# Side-chain replacements in a nanobody against a ThiamineS protein

The target, a ThiamineS protein from Micrococcales (possibly one domain of it): MAELHTRTAPGGTAGVDGRDRAPRTVTVRYFAAAEEVTGRSEEELVVAGGTIRDLRAALLARYGDAMGAVVRTGSFLVDGVVETDDAAPLAGRVDVLPPFAGG

The starting binder, a 120-residue nanobody: DVQLVESGGGLVQAGGSLGLSCAASGTIYSINMMGWYRQAPGKQREMVATSMSGGRTYYADSAKGRFTISRDNAKNTVYLQMNSLKPEDTAVYYCNYMALTARGRVEDYWGQGTQVTVSS

The predicted pose of the binder on its target:
């Protein structure tokens, strides 16, 4: 029995379902622990999707468990704005920072 | 805006020590990251050490065991004590300040740099 034939999205907003996963190039800058793990300050990374969750997955796939530790506790900045929601959309530049203390 | 003033660079013989300082002034936020980066001729800028306002520090492998980053939050100043210097530590050292603003934006500032030259 397949439930996939039951559609609930009659269209509207462009290209957000799983079949429209065109790769996106994101400029990623690395700081502190992330720079140590990657060995670089910046790179262009191809991400199969448009959210922080997708970027997190791409980073884990590329750099493994060491990156997992960094991104689990760290912060992502999307065009300079801290994004804590994994569903938040990506933009052209993302920074990977260690956790900010305080606040 | 934030302004950064580095000081403490200079010429030192291999095996010697040198202390750098960087004072931040202007619009200062309590949640911030200050660090030291360096760039040698023909090389990319690389992290040396980073200090979070909450106390955590990070070091490049090349700096571990020789360099110590510290900070004085009351003065918004970060320090880098460099010991056992080697000629390969020769570079322009840059102070970096990143802060989380009240609107959730991170601001990113760089100093003009201070030259460190280690002679053999």
């Amino acid at each position: 029995m397949a439930e996939l034939h039951t559609r609930t999205a009659p269209g509207g907003t462009a290209g957000v379902d799983g079949r429209d996963r065109a790769p996106r190039t994101v400029t990623v800058r690395y700081f502190a622990a992330a720079e140590e793990v990657t060995g670089r300050s910046e790179e262009e990374l191809v991400v199969a999707g448009g959210t922080i969750r997708d970027l997190r997955a791409a980073l884990l796939a590329r750099y493994g468990d060491a990156m997992g530790a960094v991104v689990r506790t760290g912060s992502f900045l999307v065009d300079g704005v801290v994004e804590t929601d994994d569903a938040a959309p990506l933009a052209g530049r993302v920074d990977v920072l260690p956790p900010f203390a305080g606040g | 805006d934030v302004q950064l003033v580095e000081s403490g660079g200079g010429l030192v013989q291999a095996g010697g020590s040198l202390g750098l300082s960087c004072a931040a002034s202007g619009t200062i936020y309590s949640i911030n990251m200050m660090g030291w980066y360096r760039q040698a001729p023909g090389k990319q800028r690389e992290m040396v050490a980073t200090s979070m306002s909450g106390g955590r520090t990070y070091y490049a492998d090349s700096a571990k065991g020789r360099f110590t980053i510290s900070r004085d939050n009351a003065k918004n100043t970060v320090y880098l004590q460099m010991n056992s210097l080697k000629p390969e530590d020769t570079a322009v050292y840059y102070c970096n300040y990143m802060a989380l603003t009240a609107r959730g934006r991170v601001e990113d500032y760089w100093g003009q740099g201070t030259q460190v030259t280690v002679s053999s």

The site on the target took in helix residues A33, E35 and E36, strand residues including R29, F31, L77, D95 and L97, and loop residues such as A32, S41, D79 to V82, T84 and the tail from P98 to G103. Numbering runs sequentially along each chain and follows no antibody scheme.

All the structures and binding effects here came from computation, not measurement. Each step made one replacement in the incumbent, the best design up to that point, and was judged against it.

## Step 1: Y58D

Y58D, in the binder's CDR2, seemed to diminish predicted affinity. It exchanged an aromatic ring for a short, charged side chain, but neither the starting design nor the variant could be placed reliably on the target, so contacts could not explain the loss.

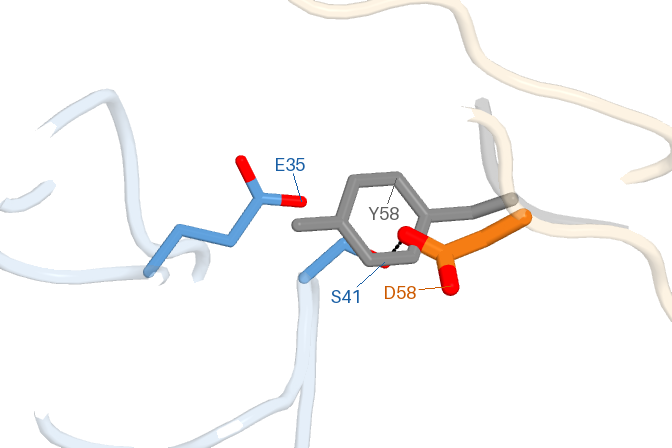
Y58D near target E35 and S41, with the old binder laid onto the new pose, the old side chain gray, the new one orange and target residues blue. These views use one predicted model apiece and draw its polar contacts as dashes; the text follows the consensus of the predictions, so the two can differ.

## Step 2: Y58V

Predicted binding with Y58V worsened. Again there was no trustworthy pose to read, although a loss with uncharged valine hinted that aspartate's charge had not been the whole problem.

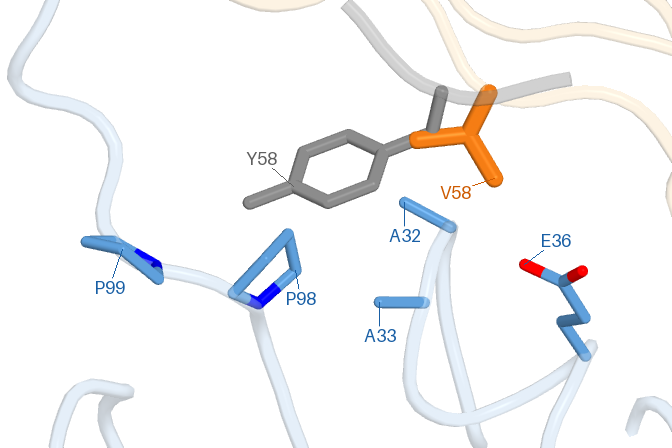
Y58V with target A32, A33, E36, P98 and P99.

## Step 3: I31M

What happened to modelled binding with I31M was that it went up. The binder now had a credible pose, with M31 in CDR1 resting against F100 and A101 of the target's tail. Methionine is unbranched and more flexible than isoleucine, which may have let it fit around that ring. This design became the incumbent.

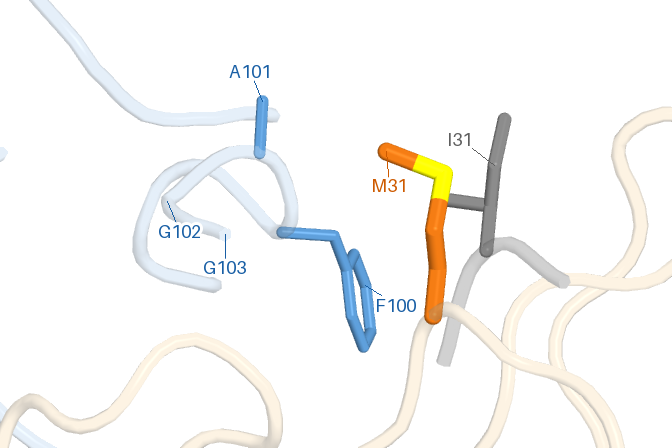
I31M with target F100, A101, G102 and G103.

## Step 4: Y58L

What Y58L did, basically, was reduce predicted binding sharply. In the incumbent, binder Y58 lay against target A32, A33 and E36, at the start of the helix, whereas leucine gave no dependable pose. Small alanines leave a shallow surface that a flat ring probably covered better than a branched side chain could.

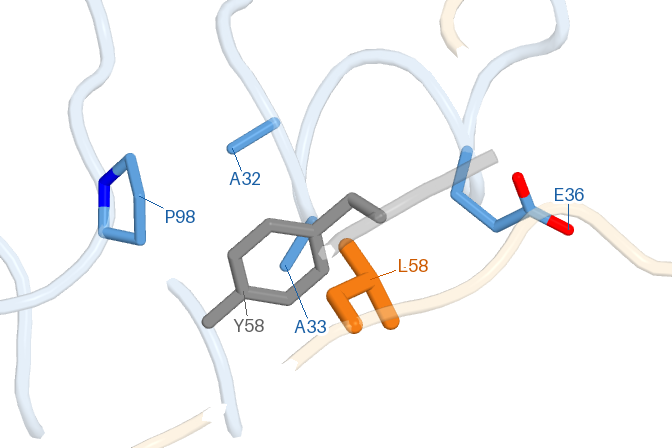
Y58L beside target A32, A33, E36 and P98.

## Step 5: T50W

Bearing T50W in CDR2, the binder was predicted to bind far less strongly. Its small threonine had sat against target A32, and with tryptophan the pose became uncertain. The likeliest reading was that the bulky indole had no room there.

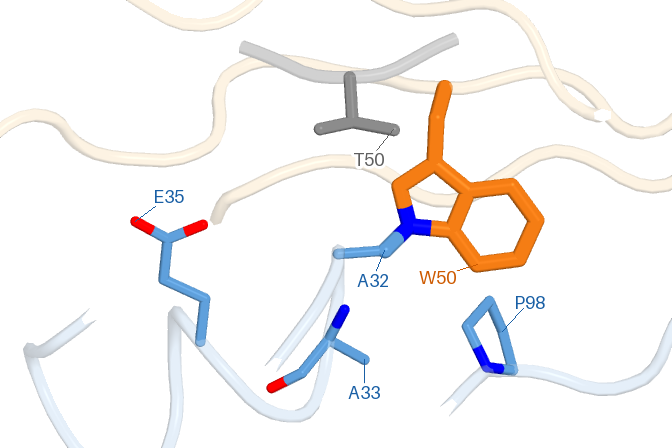
T50W with target A32, A33, E35 and P98.

## Step 6: Y58V

Y58V, now tried alongside M31, seemed to diminish computed affinity greatly. The tyrosine's contact with target A32, A33 and E36 gave way to an unresolved binding mode. As with leucine, being hydrophobic was apparently not enough.

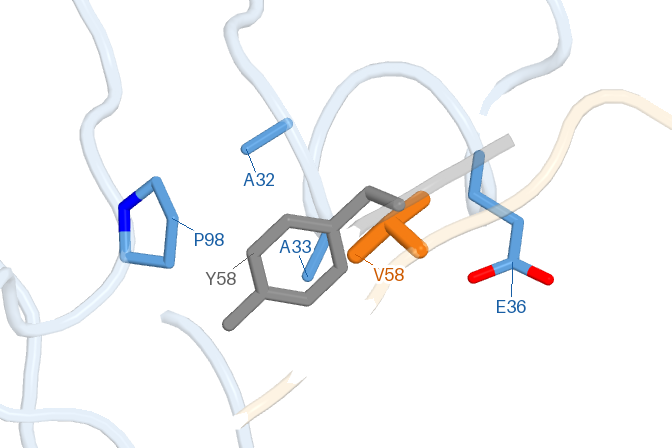
Y58V beside target A32, A33, E36 and P98.

## Step 7: L100Y

Modelled binding with L100Y worsened. Binder L100, in CDR3, had leaned on target F100, and the tyrosine variant could not be positioned with confidence. Aromatic rings often pair well, but here a larger, hydroxyl-tipped side chain may have fitted poorly.

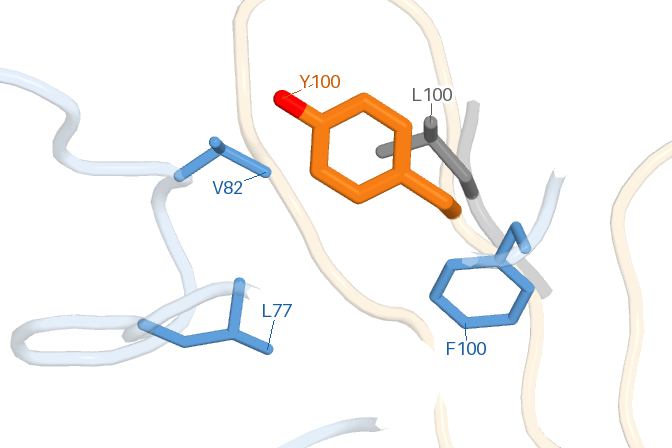
L100Y laid onto the earlier design's pose, with target L77, V82 and F100.

## Step 8: R105Y

What happened to predicted binding with R105Y was that it stayed about where it was. The CDR3 arginine had only grazed target D79, G80 and V81. Tyrosine made fuller contact with V81, and binder R56 reached target G103. The added contacts brought no clear benefit, so the incumbent kept R105.

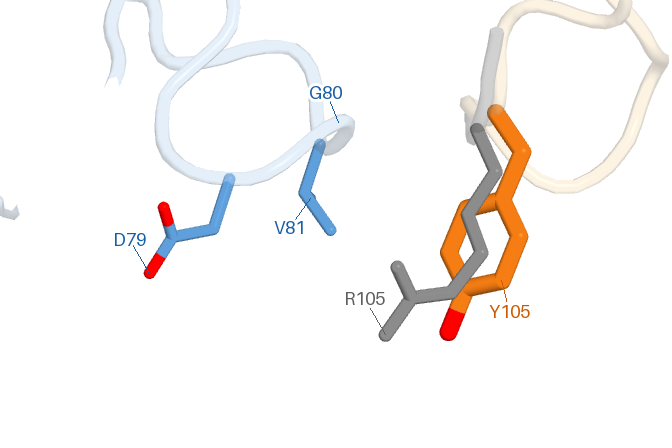
R105Y with target D79, G80 and V81.

## Step 9: L100H

What L100H did was cut expected binding severely. Where leucine had met target F100, histidine left no reliable pose to inspect. Both polar rings tried here had lost, suggesting that this spot preferred a nonpolar, aliphatic side chain.

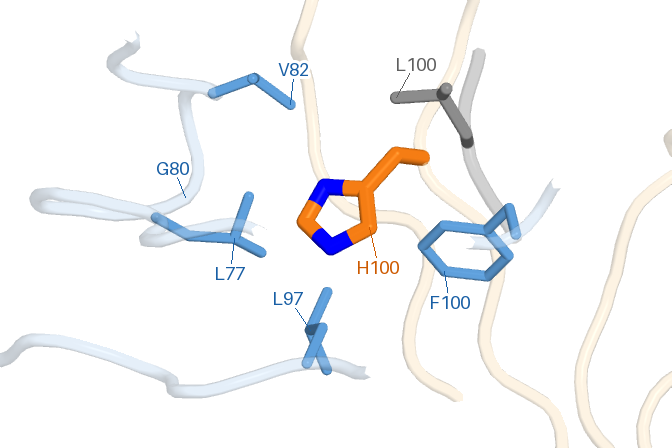
L100H laid onto the earlier design's pose, with target L77, G80, V82, L97 and F100.

## Step 10: D108E

Bearing D108E in CDR3, the binder was predicted to bind more strongly. Aspartate had formed a salt bridge with target R29 and glutamate preserved it, while binder V106 gained contact with target F100. The extra methylene plausibly let the loop settle without giving up the charge pair. E108 joined M31 in the incumbent.

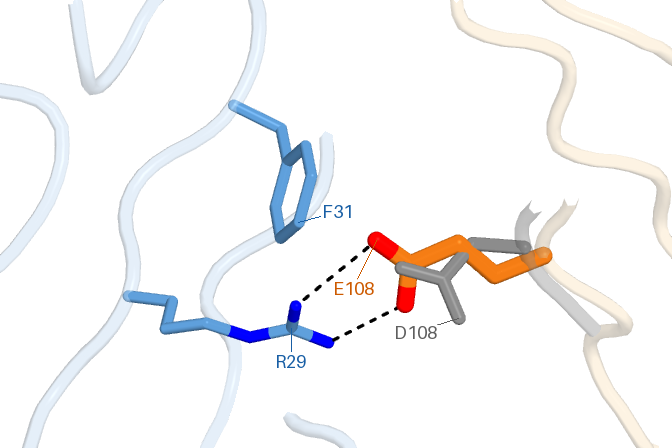
D108E with target R29 and F31.

## Step 11: Y58L

Y58L, repeated on the new incumbent, seemed to diminish predicted affinity steeply. The tyrosine had still covered target A32, A33 and E36, and without it the pose was again uncertain. The gain in CDR3 evidently had not made this ring dispensable.

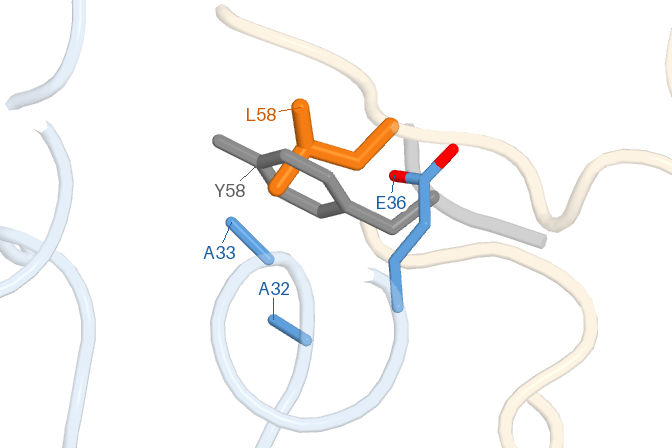
Y58L with target A32, A33 and E36.

## Step 12: T50E

Computed binding with T50E worsened. Glutamate kept threonine's contact with target A32 but brought a negative charge close to target E35. The binder's framework residue Y37 also lost its hydrogen bond and packing with E35. Repulsion between the carboxylates was a reasonable explanation.

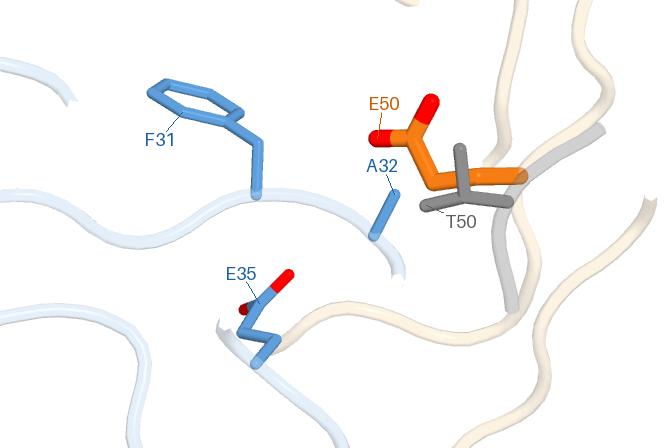
T50E with target F31, A32 and E35.

## Step 13: N32L

What happened to predicted binding with N32L was that it went down. The CDR1 asparagine had only brushed target F100, whereas leucine pressed against it. Binder S53 and G54 gained hydrogen bonds to the F100 backbone, and binder K64 formed a salt bridge with target E36.

In exchange, binder Y37 stopped packing against target E35, and the backbones of binder M47 and Y59 lost their hydrogen bonds to target S41 and E36, respectively. Closer engagement of the tail may have shifted the binder at the expense of the helix side.

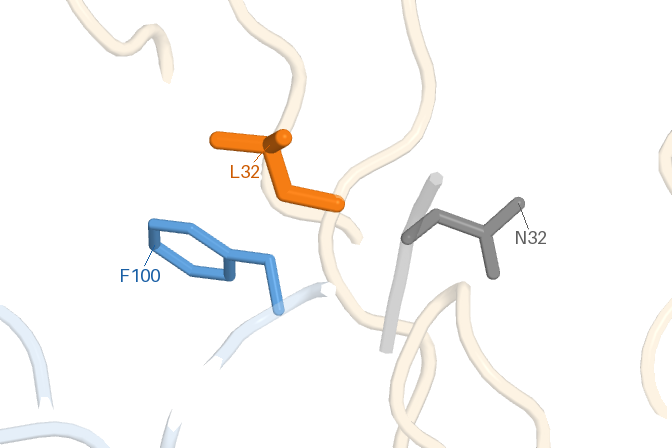
N32L with target F100.

## Step 14: G104L

What G104L did, basically, was boost predicted binding. The CDR3 glycine had offered a backbone-to-backbone hydrogen bond with target V82. Leucine kept it and laid a side chain across target V82 and T84, probably burying surface that glycine could not. The gain came even though binder Y37 lost its hydrogen bond and packing with target E35. L104 was carried forward with M31 and E108.

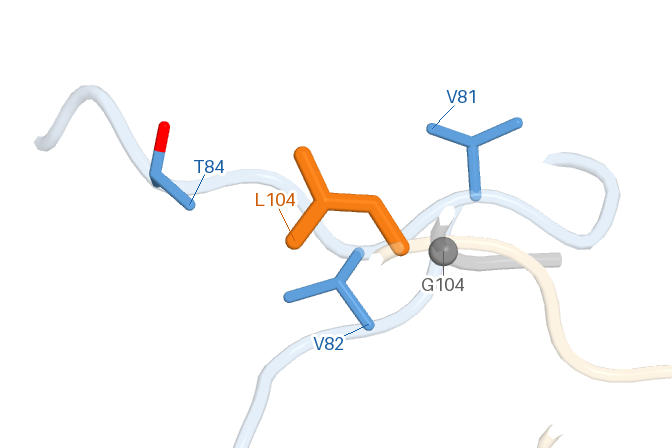
G104L with target V81, V82 and T84.

## Step 15: V106F

Bearing V106F in CDR3, the binder was expected to bind less strongly. Valine had nestled among target L77, L97 and F100, with a backbone hydrogen bond to target G80. Phenylalanine kept L77 and L97 and reached target F31, but gave up F100 and that bond.

Binder M47, M98 and L104 also lost their respective contacts with target S41, L97 and T84, although binder Y37 regained target E35 and binder K64 met target E36. The larger ring may have pushed CDR3 out of its seat.

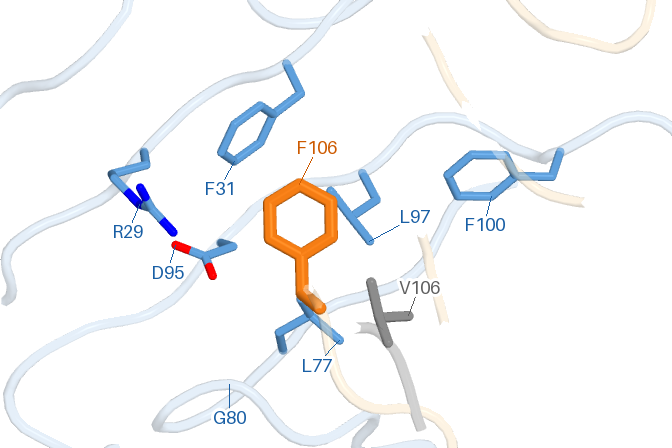
V106F among target R29, F31, L77, G80, D95, L97 and F100.

## Step 16: R105N

R105N seemed to diminish modelled affinity. Arginine's light touch on target D79, G80 and V81 shrank to a glancing contact with V81. Binder L104 came off target T84, while binder E108 was no longer near the like charge of target D95. Since tyrosine had been tolerated, a large side chain here may have supported the loop, though such faint contacts explained little.

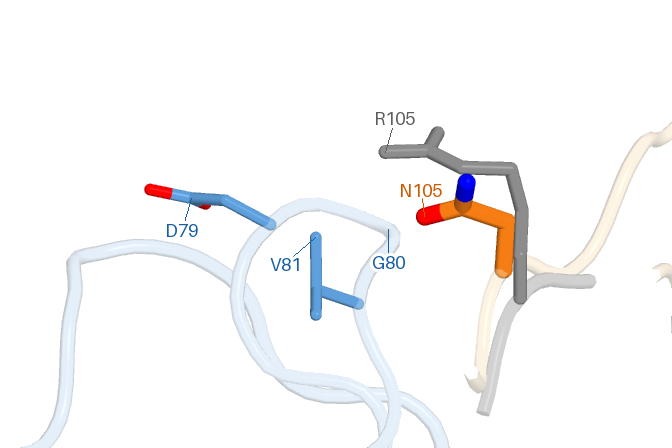
R105N with target D79, G80 and V81.

## Step 17: N32L

Predicted binding with N32L, this time alongside L104, worsened greatly. Leucine again turned a marginal contact with target F100 into a full one, but neighboring binder M33 lost target P98 and F100, as though crowded off the tail. The backbone of binder M47 switched its hydrogen bond from target S41 to E35. New hydrogen bonds from binder Y37 to target E35 and binder S53 to the target F100 backbone did not compensate.

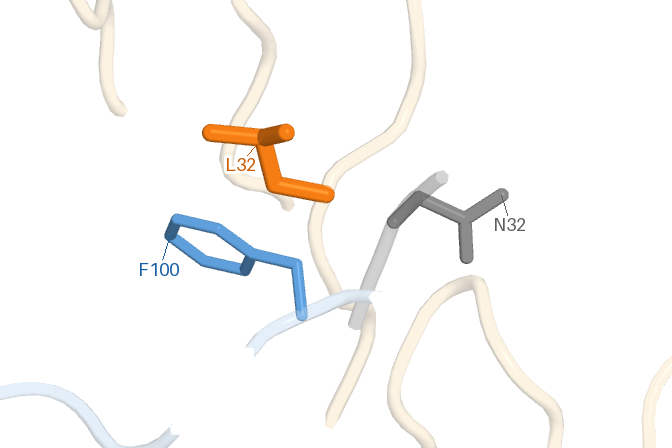
N32L beside target F100.

## Step 18: M33L

What happened to computed binding with M33L was that it fell a long way. The CDR1 methionine had spanned target F31, P98 and F100, while leucine touched F31 and A32, apparently lacking the reach for the tail. Binder T50, R56 and L104 lost target A32, G103 and T84, respectively. Contacts gained by binder Y37 and K64 with target E35 and E36 did not rescue the variant.

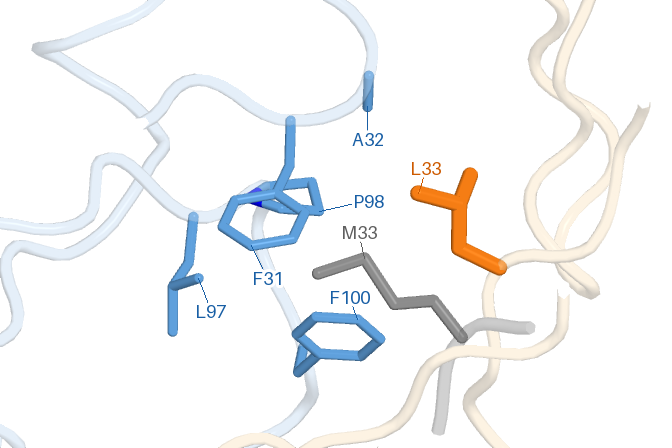
M33L with target F31, A32, L97, P98 and F100.

## The resulting design and what this target wanted

The best design carried I31M, D108E and G104L: DVQLVESGGGLVQAGGSLGLSCAASGTIYSMNMMGWYRQAPGKQREMVATSMSGGRTYYADSAKGRFTISRDNAKNTVYLQMNSLKPEDTAVYYCNYMALTARLRVEEYWGQGTQVTVSS

Its predicted binding was far better than that of the start, and its interface was modelled with moderate confidence.

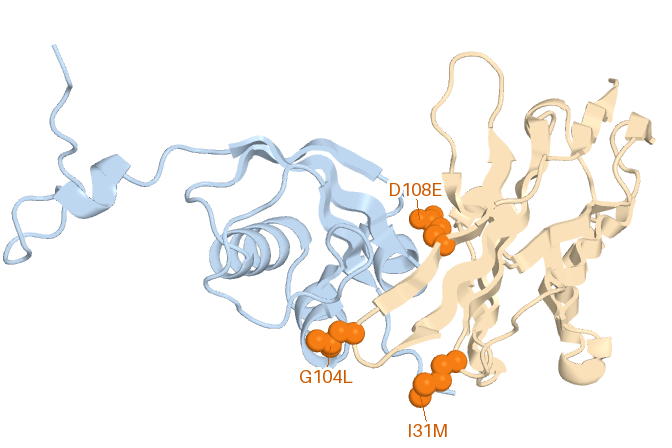
The whole final complex, with the target pale blue, the binder pale orange and the side chains changed by I31M, G104L and D108E as orange spheres.

The predictions favored aliphatic side chains around the target's hydrophobic patch of F31, L77, L97, P98 and F100. On the binder, that meant flexible methionines at 31 and 33, leucine at 100 and compact valine at 106. Binder Y37, M52 and M98 also lined the patch but were never varied.

Around that core, the models preferred binder Y58 against the target helix and small, neutral T50 against target A32. In CDR3 they favored leucine at 104 over target V82 and T84, backbone hydrogen bonds to target G80 and V82, and glutamate at 108 to pair with target R29.

The predictions went against removing the binder's ring at 58, bulk or negative charge at 50, polar rings at 100, phenylalanine at 106, asparagine at 105 and leucine at 32 or 33. They tended to reward new contacts that left the existing hold on the target's hydrophobic patch and tail in place.